Designing a nanobody against a bacterial plasmid stabilization system protein

The target, a bacterial plasmid stabilization system protein: MKITYTPQAIEDLQRLREFIEIKNPAAAKQIAQQLLMAINRLKTFPQIGLPVREAPTSEYLRDLFINKYTIRYLLKDNNIYILRLWHDKEDRK

The starting nanobody, numbered sequentially along its chain: QVQLVESGGGLVQAEGSLRLSCLVSGDTNGFAYYGWYRQAPGKQREFVARIFNSGSTKYADSVRGRFTISKDNSKKTLYLQMGSLQPEDTAVYYCRLAWLDDYWGQGTQVTVSS

Structure prediction before any mutation:
Amino acid sequence: MKITYTPQAIEDLQRLREFIEIKNPAAAKQIAQQLLMAINRLKTFPQIGLPVREAPTSEYLRDLFINKYTIRYLLKDNNIYILRLWHDKEDRK
Amino acid sequence: QVQLVESGGGLVQAEGSLRLSCLVSGDTNGFAYYGWYRQAPGKQREFVARIFNSGSTKYADSVRGRFTISKDNSKKTLYLQMGSLQPEDTAVYYCRLAWLDDYWGQGTQVTVSS
């Protein structure tokens, strides 16, 4: 399966990296690596995230939880679209 | 594999303007974001400005309203437009590309005389 990032997902990753770096520069790199590794696992296990209760018209909107981070993605036409990423301390998107 | 080369520094009088450029070469990660930092003699390197893929910007309080960060993706070039320069802005200016790894340029000297 192919992974595609939306523009908003890219900005979410950049925002998360910057937020963590302010508090702990070394942790920023480690967390970014963990998030990318978790996203890469979706190529092998695309249904590992939990279905979002409000089902989308495409029926495959899912949330993957990694520590205090959530990755929202869509399964469509043999593709994985990374839509949003956020930390528990942020407003839900 | 990524290289950053700053240019545009020099000597300028107070209240003057300069435009710094940073040419980015090599394969950049699509998640990397760009910024400018500076280091004055005897001081720690400090944040100046950064820009995200969306165009969202952030500035240090000391430069807000006087400096503008921008990028031209077609030219792979990051800019810092510096206006109303003061002697306190004297420093070596570095461009940065940040994601998993940090990439830094060699720096360009900016000297503001009174």

All structures and binding outcomes here were predicted by computation, and none was measured.

The first candidate changed the binder's F to P at position 31 and A to V at position 32. Its predicted binding was far worse than that of the starting design, the current lead. In CDR1, F31 had nestled among the target's Y5, I10, L13 and L36, and both replaced residues had made backbone hydrogen bonds to target Q14. The candidate could not be placed reliably on the target, and either mutation could have been responsible.

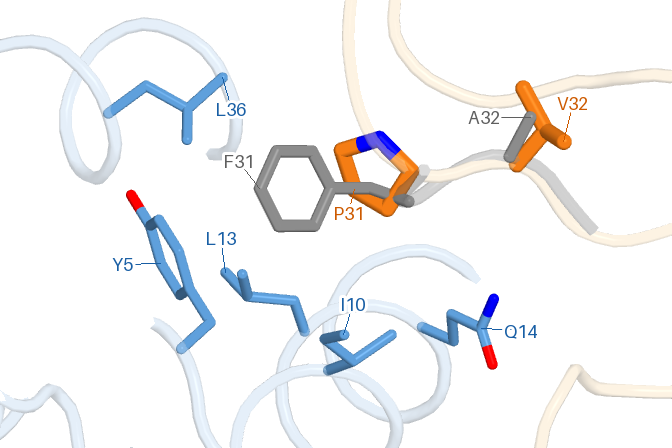
F31P and A32V, laid onto the earlier pose near target Y5, I10, L13, Q14 and L36, with old side chains gray, new ones orange and target residues blue. Each close-up shows one of several predicted models, with close polar atoms joined by dashes; some don't hold up in repeat predictions, and the text doesn't count them.

Given Y to Q at position 33, the next candidate was expected to fall far short of the current lead. The CDR1 tyrosine had rested against target Q14 and R17 and hydrogen-bonded to E21. No dependable binding arrangement emerged with glutamine, which can form hydrogen bonds but lacks the ring's broad, flat surface.

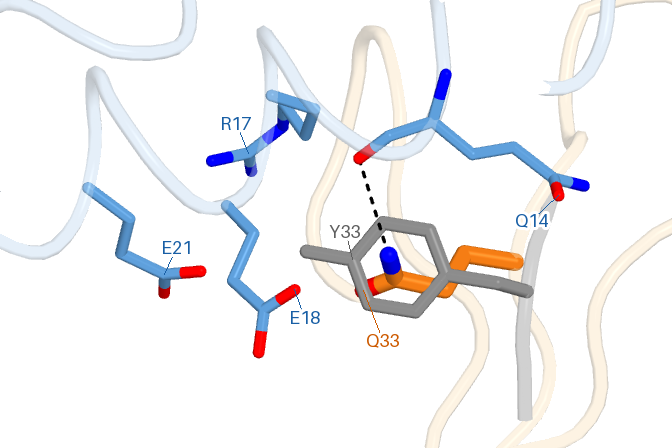
Y33Q with target Q14, R17, E18 and E21.

The mutation of R to K at position 50 severely compromised predicted affinity. This CDR2 arginine had lain against target E18 and formed a salt bridge with it. Lysine kept the charge yet gave no trustworthy model of the complex, suggesting that arginine's reach or its forked hydrogen-bonding tip mattered too.

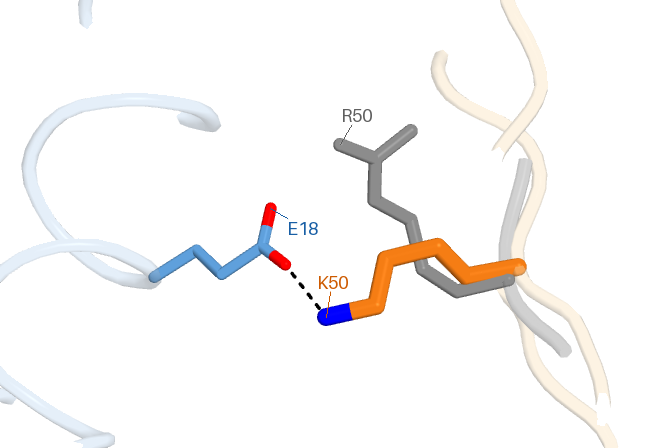
R50K with target E18.

With W to L at position 99 and D to H at position 102, both in CDR3, the modelled binder engaged the target much less strongly than the current lead did. W99 had contacted target L13, R17, A32 and L36, while D102 had formed a salt bridge with R17. The placement became uncertain, and the loss of the aromatic ring could not be separated from the loss of the negative charge.

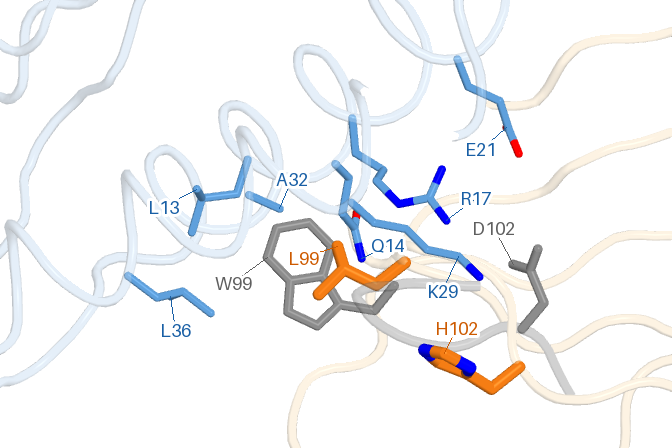
W99L and D102H, laid onto the earlier pose near target L13, R17, E21, A32 and L36.

Predicted binding by the candidate with R to N at position 96 trailed the current lead's by a wide margin. This CDR3 arginine had formed a salt bridge with target E21, despite lying near the similarly charged R17. Short, neutral asparagine yielded no reliable complex, so the attraction probably outweighed the repulsion.

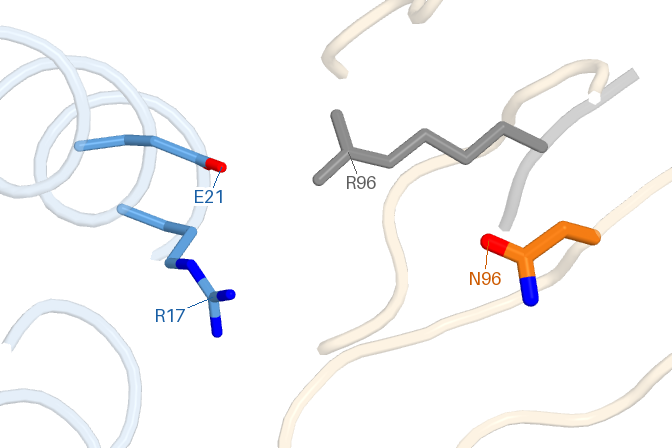
R96N with target R17 and E21.

Binding after F to P at position 31 alone was computed to be far worse than the current lead's, again without a settled position on the target. The proline was therefore damaging even without the valine beside it. It likely could not cover the hydrophobic patch around target I10, L13 and L36, and it may also have distorted the backbone that bonded to Q14.

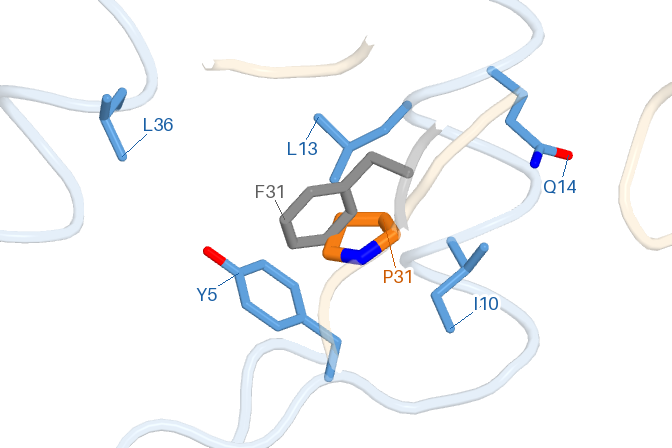
F31P with target Y5, I10, L13, Q14 and L36.

Given L to A at position 100, the binder was expected to roughly equal the current lead. Alanine touched the same target residues as the CDR3 leucine, A32, Q33 and L36, although binder R50 no longer lay snugly against target E18. Leucine's extra bulk seemed dispensable, but with no gain the mutation was not kept.

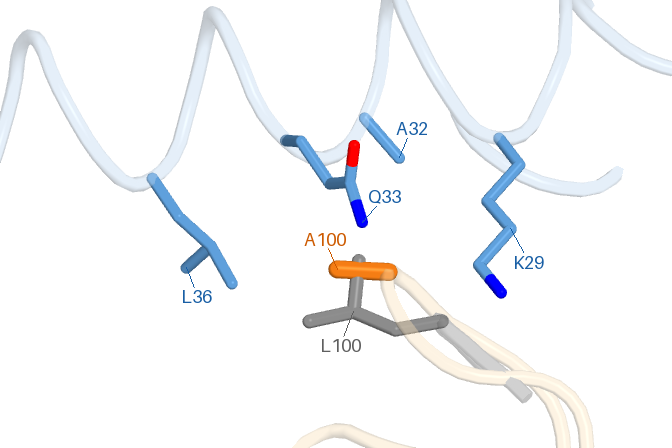
L100A with target K29, A32, Q33 and L36.

Changing K to Q at position 58 sharply reduced predicted affinity and left the binder's placement in doubt. The CDR2 lysine had only grazed target E18 and I22, so its contacts did not explain a loss this large. Its positive charge may have helped at a distance, by attracting the acidic E18.

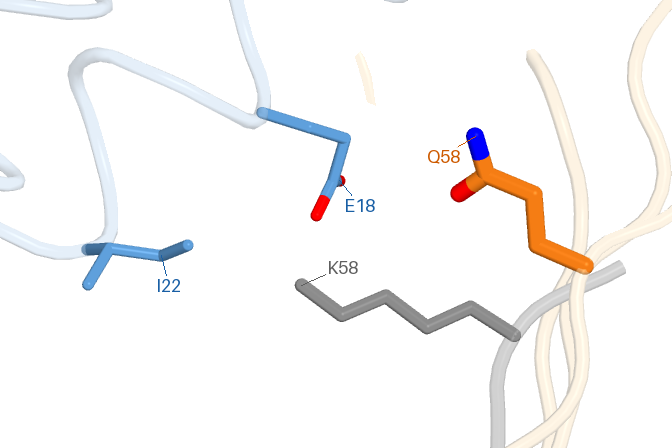
K58Q with target E18 and I22.

With N to S at position 53, the binder was predicted to engage the target more strongly than the current lead did. Asparagine in this CDR2 position had pressed against target I10 and Q14 and hydrogen-bonded to Q14. Serine gave up the packing but kept the hydrogen bonding, including that through the backbone. A smaller polar group may have fitted more comfortably beside Q14. This candidate became the current lead.

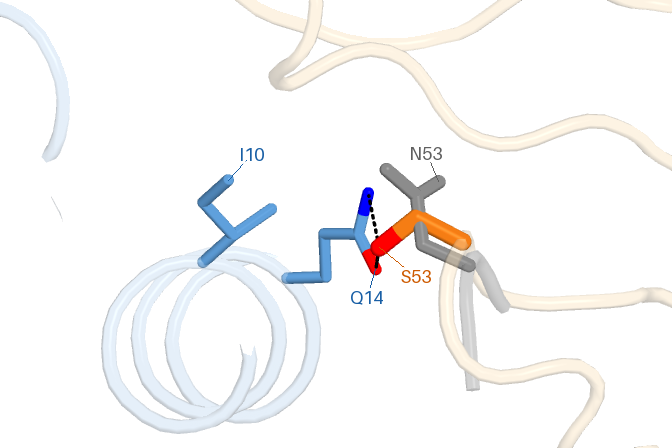
N53S with target I10 and Q14.

Predicted binding with A to M at position 32 and Y to D at position 33 lagged far behind the current lead's, and no convincing complex formed. Binder A32 had bonded to target Q14 through its backbone. Y33 had leaned on Q14 and R17, though in this lead it no longer hydrogen-bonded to E21. Methionine might have crowded the loop, or aspartate might have been repelled by target E18 and E21.

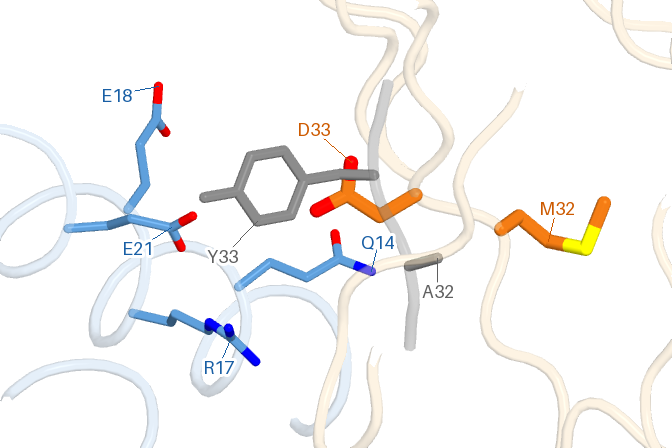
Y33D and A32M with target Q14, R17, E18 and E21.

Binding after G to Q at position 30 and Y to W at position 33 was predicted to be on par with the current lead's. Glutamine, like glycine, only brushed target I10 and Q14, and it added a faint touch on Y5. Tryptophan stayed against Q14 but traded R17 for E18. Another aromatic ring thus seemed acceptable, at least in this pairing. Neither mutation was carried forward.

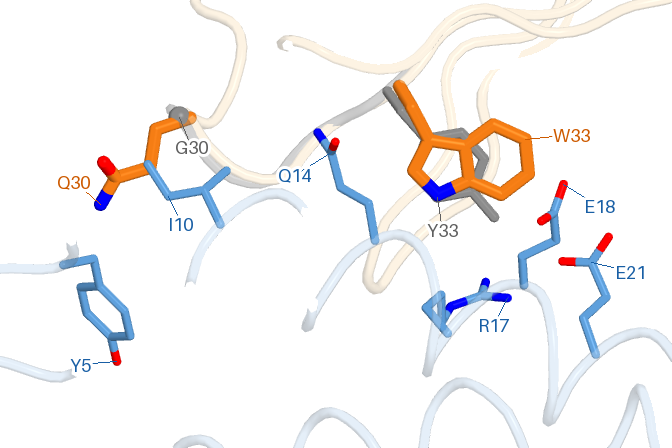
Y33W and G30Q with target Y5, I10, Q14, R17, E18 and E21.

Given R to L at position 96, the binder was expected to fall well short of the current lead. Leucine could not reproduce arginine's salt bridge to target E21, and the complex was poorly defined. A hydrophobic side chain served no better than a neutral polar one, which pointed to a need for the charge.

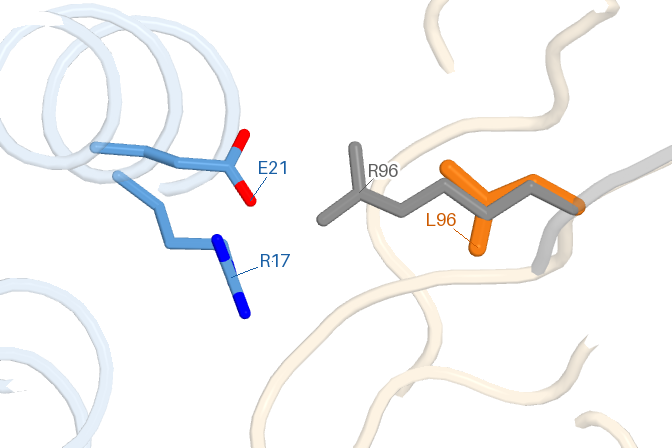
R96L, laid onto the earlier pose near target R17 and E21.

The mutation of Y to L at position 33 greatly weakened predicted affinity, although leucine still lay against target Q14 and R17. Elsewhere, binder K58 gained a salt bridge to target E18, but binder F52 lost its packing against R15 and binder D102 lost its salt bridge to R17. An aromatic ring at position 33 may have supported the surrounding interface in a way that leucine could not.

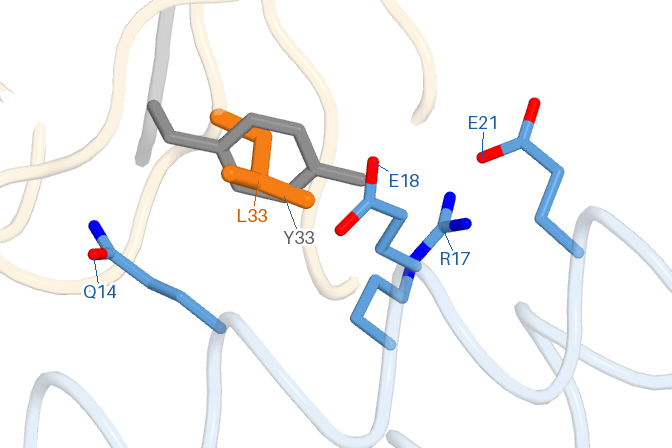
Y33L with target Q14, R17, E18 and E21.

With A to L at position 32 and R to N at position 96, the modelled binder held the target far less strongly than the current lead did and had no reliable orientation. The original residues had supplied a backbone hydrogen bond to target Q14 and the salt bridge to E21. Since the asparagine had already been costly in the starting design, this candidate revealed little about the leucine.

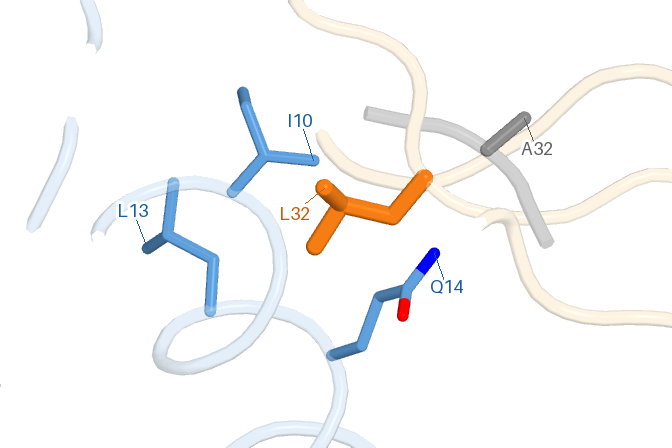
A32L with target I10, L13 and Q14.

Predicted binding with only R to N at position 96, now made in the lead carrying S53, trailed that lead's badly. This time the complex could be inspected, and asparagine made no consistent contact with the target. Binder K58 settled against target E18 and formed a salt bridge, while binder F52 lost its packing against R15. The new ion pair evidently did not make up for the one lost at E21.

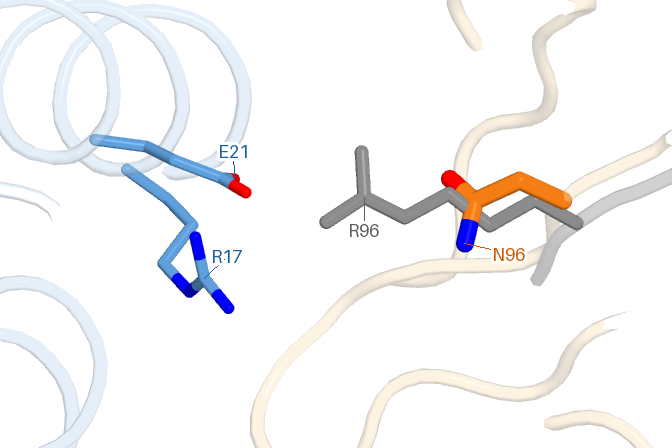
R96N with target R17 and E21.

Binding after R to N at position 50 and R to Y at position 96 was computed to be much worse than the current lead's. These mutations removed the positive partners of target E18 and E21 together, and no credible arrangement remained. Their shares could not be separated, but the result agreed with the single mutations at both positions.

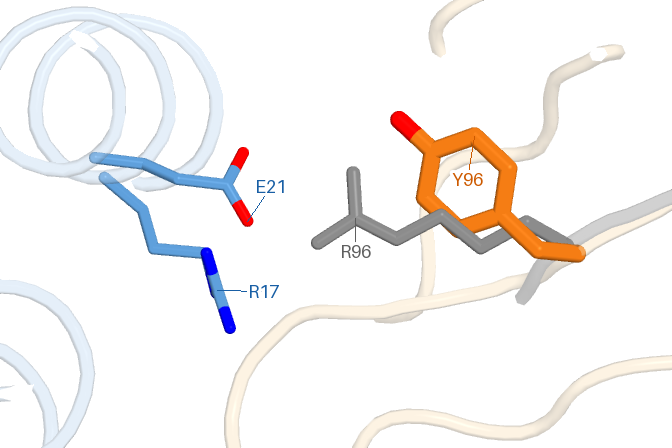
R96Y, laid onto the earlier pose near target R17 and E21.

Given K to R at position 58, the binder was expected to match the current lead. Where lysine had skimmed target E18 and I22, arginine formed a salt bridge with E18. Set beside the glutamine result, this suggested that positive charge mattered here, while a direct salt bridge added little. The lead kept its lysine.

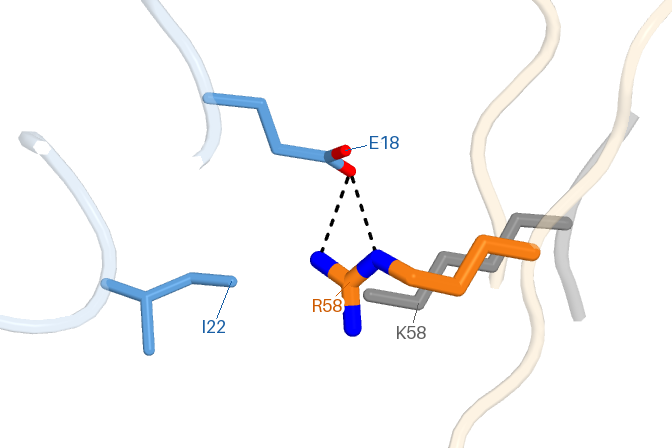
K58R with target E18 and I22.

Changing G to P at position 30 and W to F at position 99 boosted predicted affinity. Proline lightly touched target I10 and Q14, as glycine had. Phenylalanine retained tryptophan's packing against target L13, R17, A32 and L36 and its backbone hydrogen bond to R17. These unchanged contacts did not explain the gain. Proline may have stiffened CDR1, or the smaller ring may have fitted better, but neither was tested alone. Both were carried forward in the new current lead.

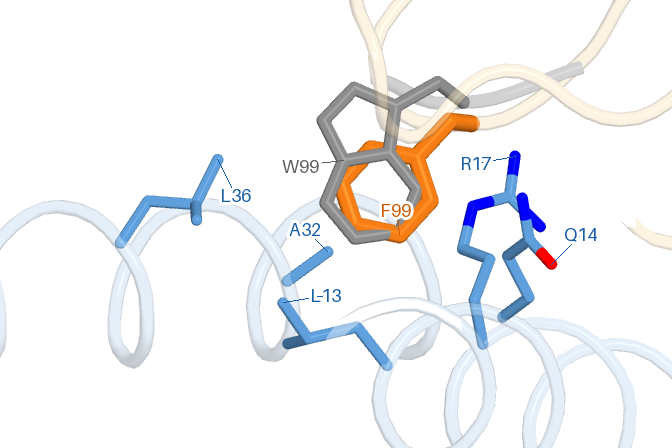
W99F with target L13, Q14, R17, A32 and L36.

With A to S at position 32 and F to L at position 52, the binder was predicted to engage the target about as strongly as the current lead did. Serine preserved the backbone hydrogen bond to target Q14. In CDR2, leucine packed against Q14 alone, whereas phenylalanine had also reached R15 and E18. Binder S54 gained packing against target E11, perhaps offsetting that loss. The lead stayed as it was.

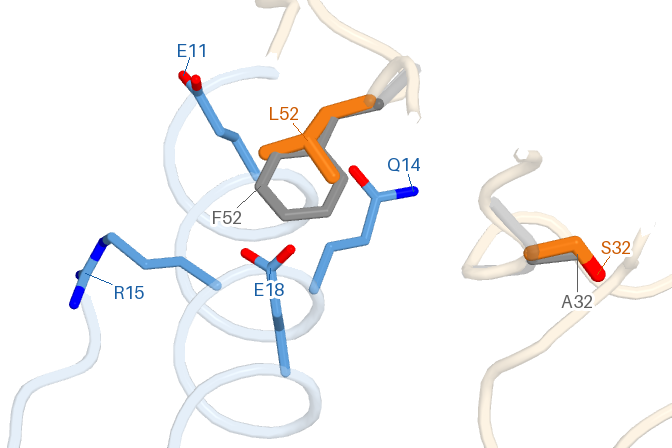
F52L and A32S with target E11, Q14, R15 and E18.

The best design overall therefore carried G to P at position 30, N to S at position 53 and W to F at position 99. Its interface was modelled with confidence, and its predicted binding was far better than the starting design's.

Its sequence was: QVQLVESGGGLVQAEGSLRLSCLVSGDTNPFAYYGWYRQAPGKQREFVARIFSSGSTKYADSVRGRFTISKDNSKKTLYLQMGSLQPEDTAVYYCRLAFLDDYWGQGTQVTVSS

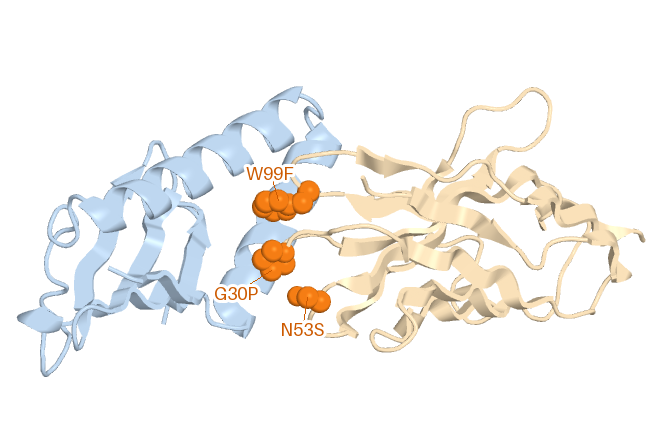
The whole final complex, with the target pale blue, the binder pale orange and the side chains that differ from the start as orange spheres.

Taken together, the predictions favored a binder that covered the target's largely helical hydrophobic surface and met its nearby glutamates with positive charge. Binder F31 covered target Y5, I10, L13 and L36, and an aromatic residue at binder position 99, phenylalanine in the best design, covered L13, R17, A32 and L36. Binder R50 and R96 paired with target E18 and E21, supported by lysine or arginine at binder position 58.

Target Q14 was the hub for hydrogen bonds, engaging the binder's backbone at positions 31, 32 and 53. Around it, the predictions favored an aromatic ring at position 33 and a small serine at 53, with the neighboring S54 bonding to target E11. Position 30 accepted glutamine or proline, position 32 serine and position 52 leucine, each within a paired change, and position 100 accepted alanine. The changes to avoid, by these predictions, were proline at 31, a nonaromatic residue at 33, loss of positive charge at 58 and replacement of arginine at 96 or 50, where even lysine fell far short.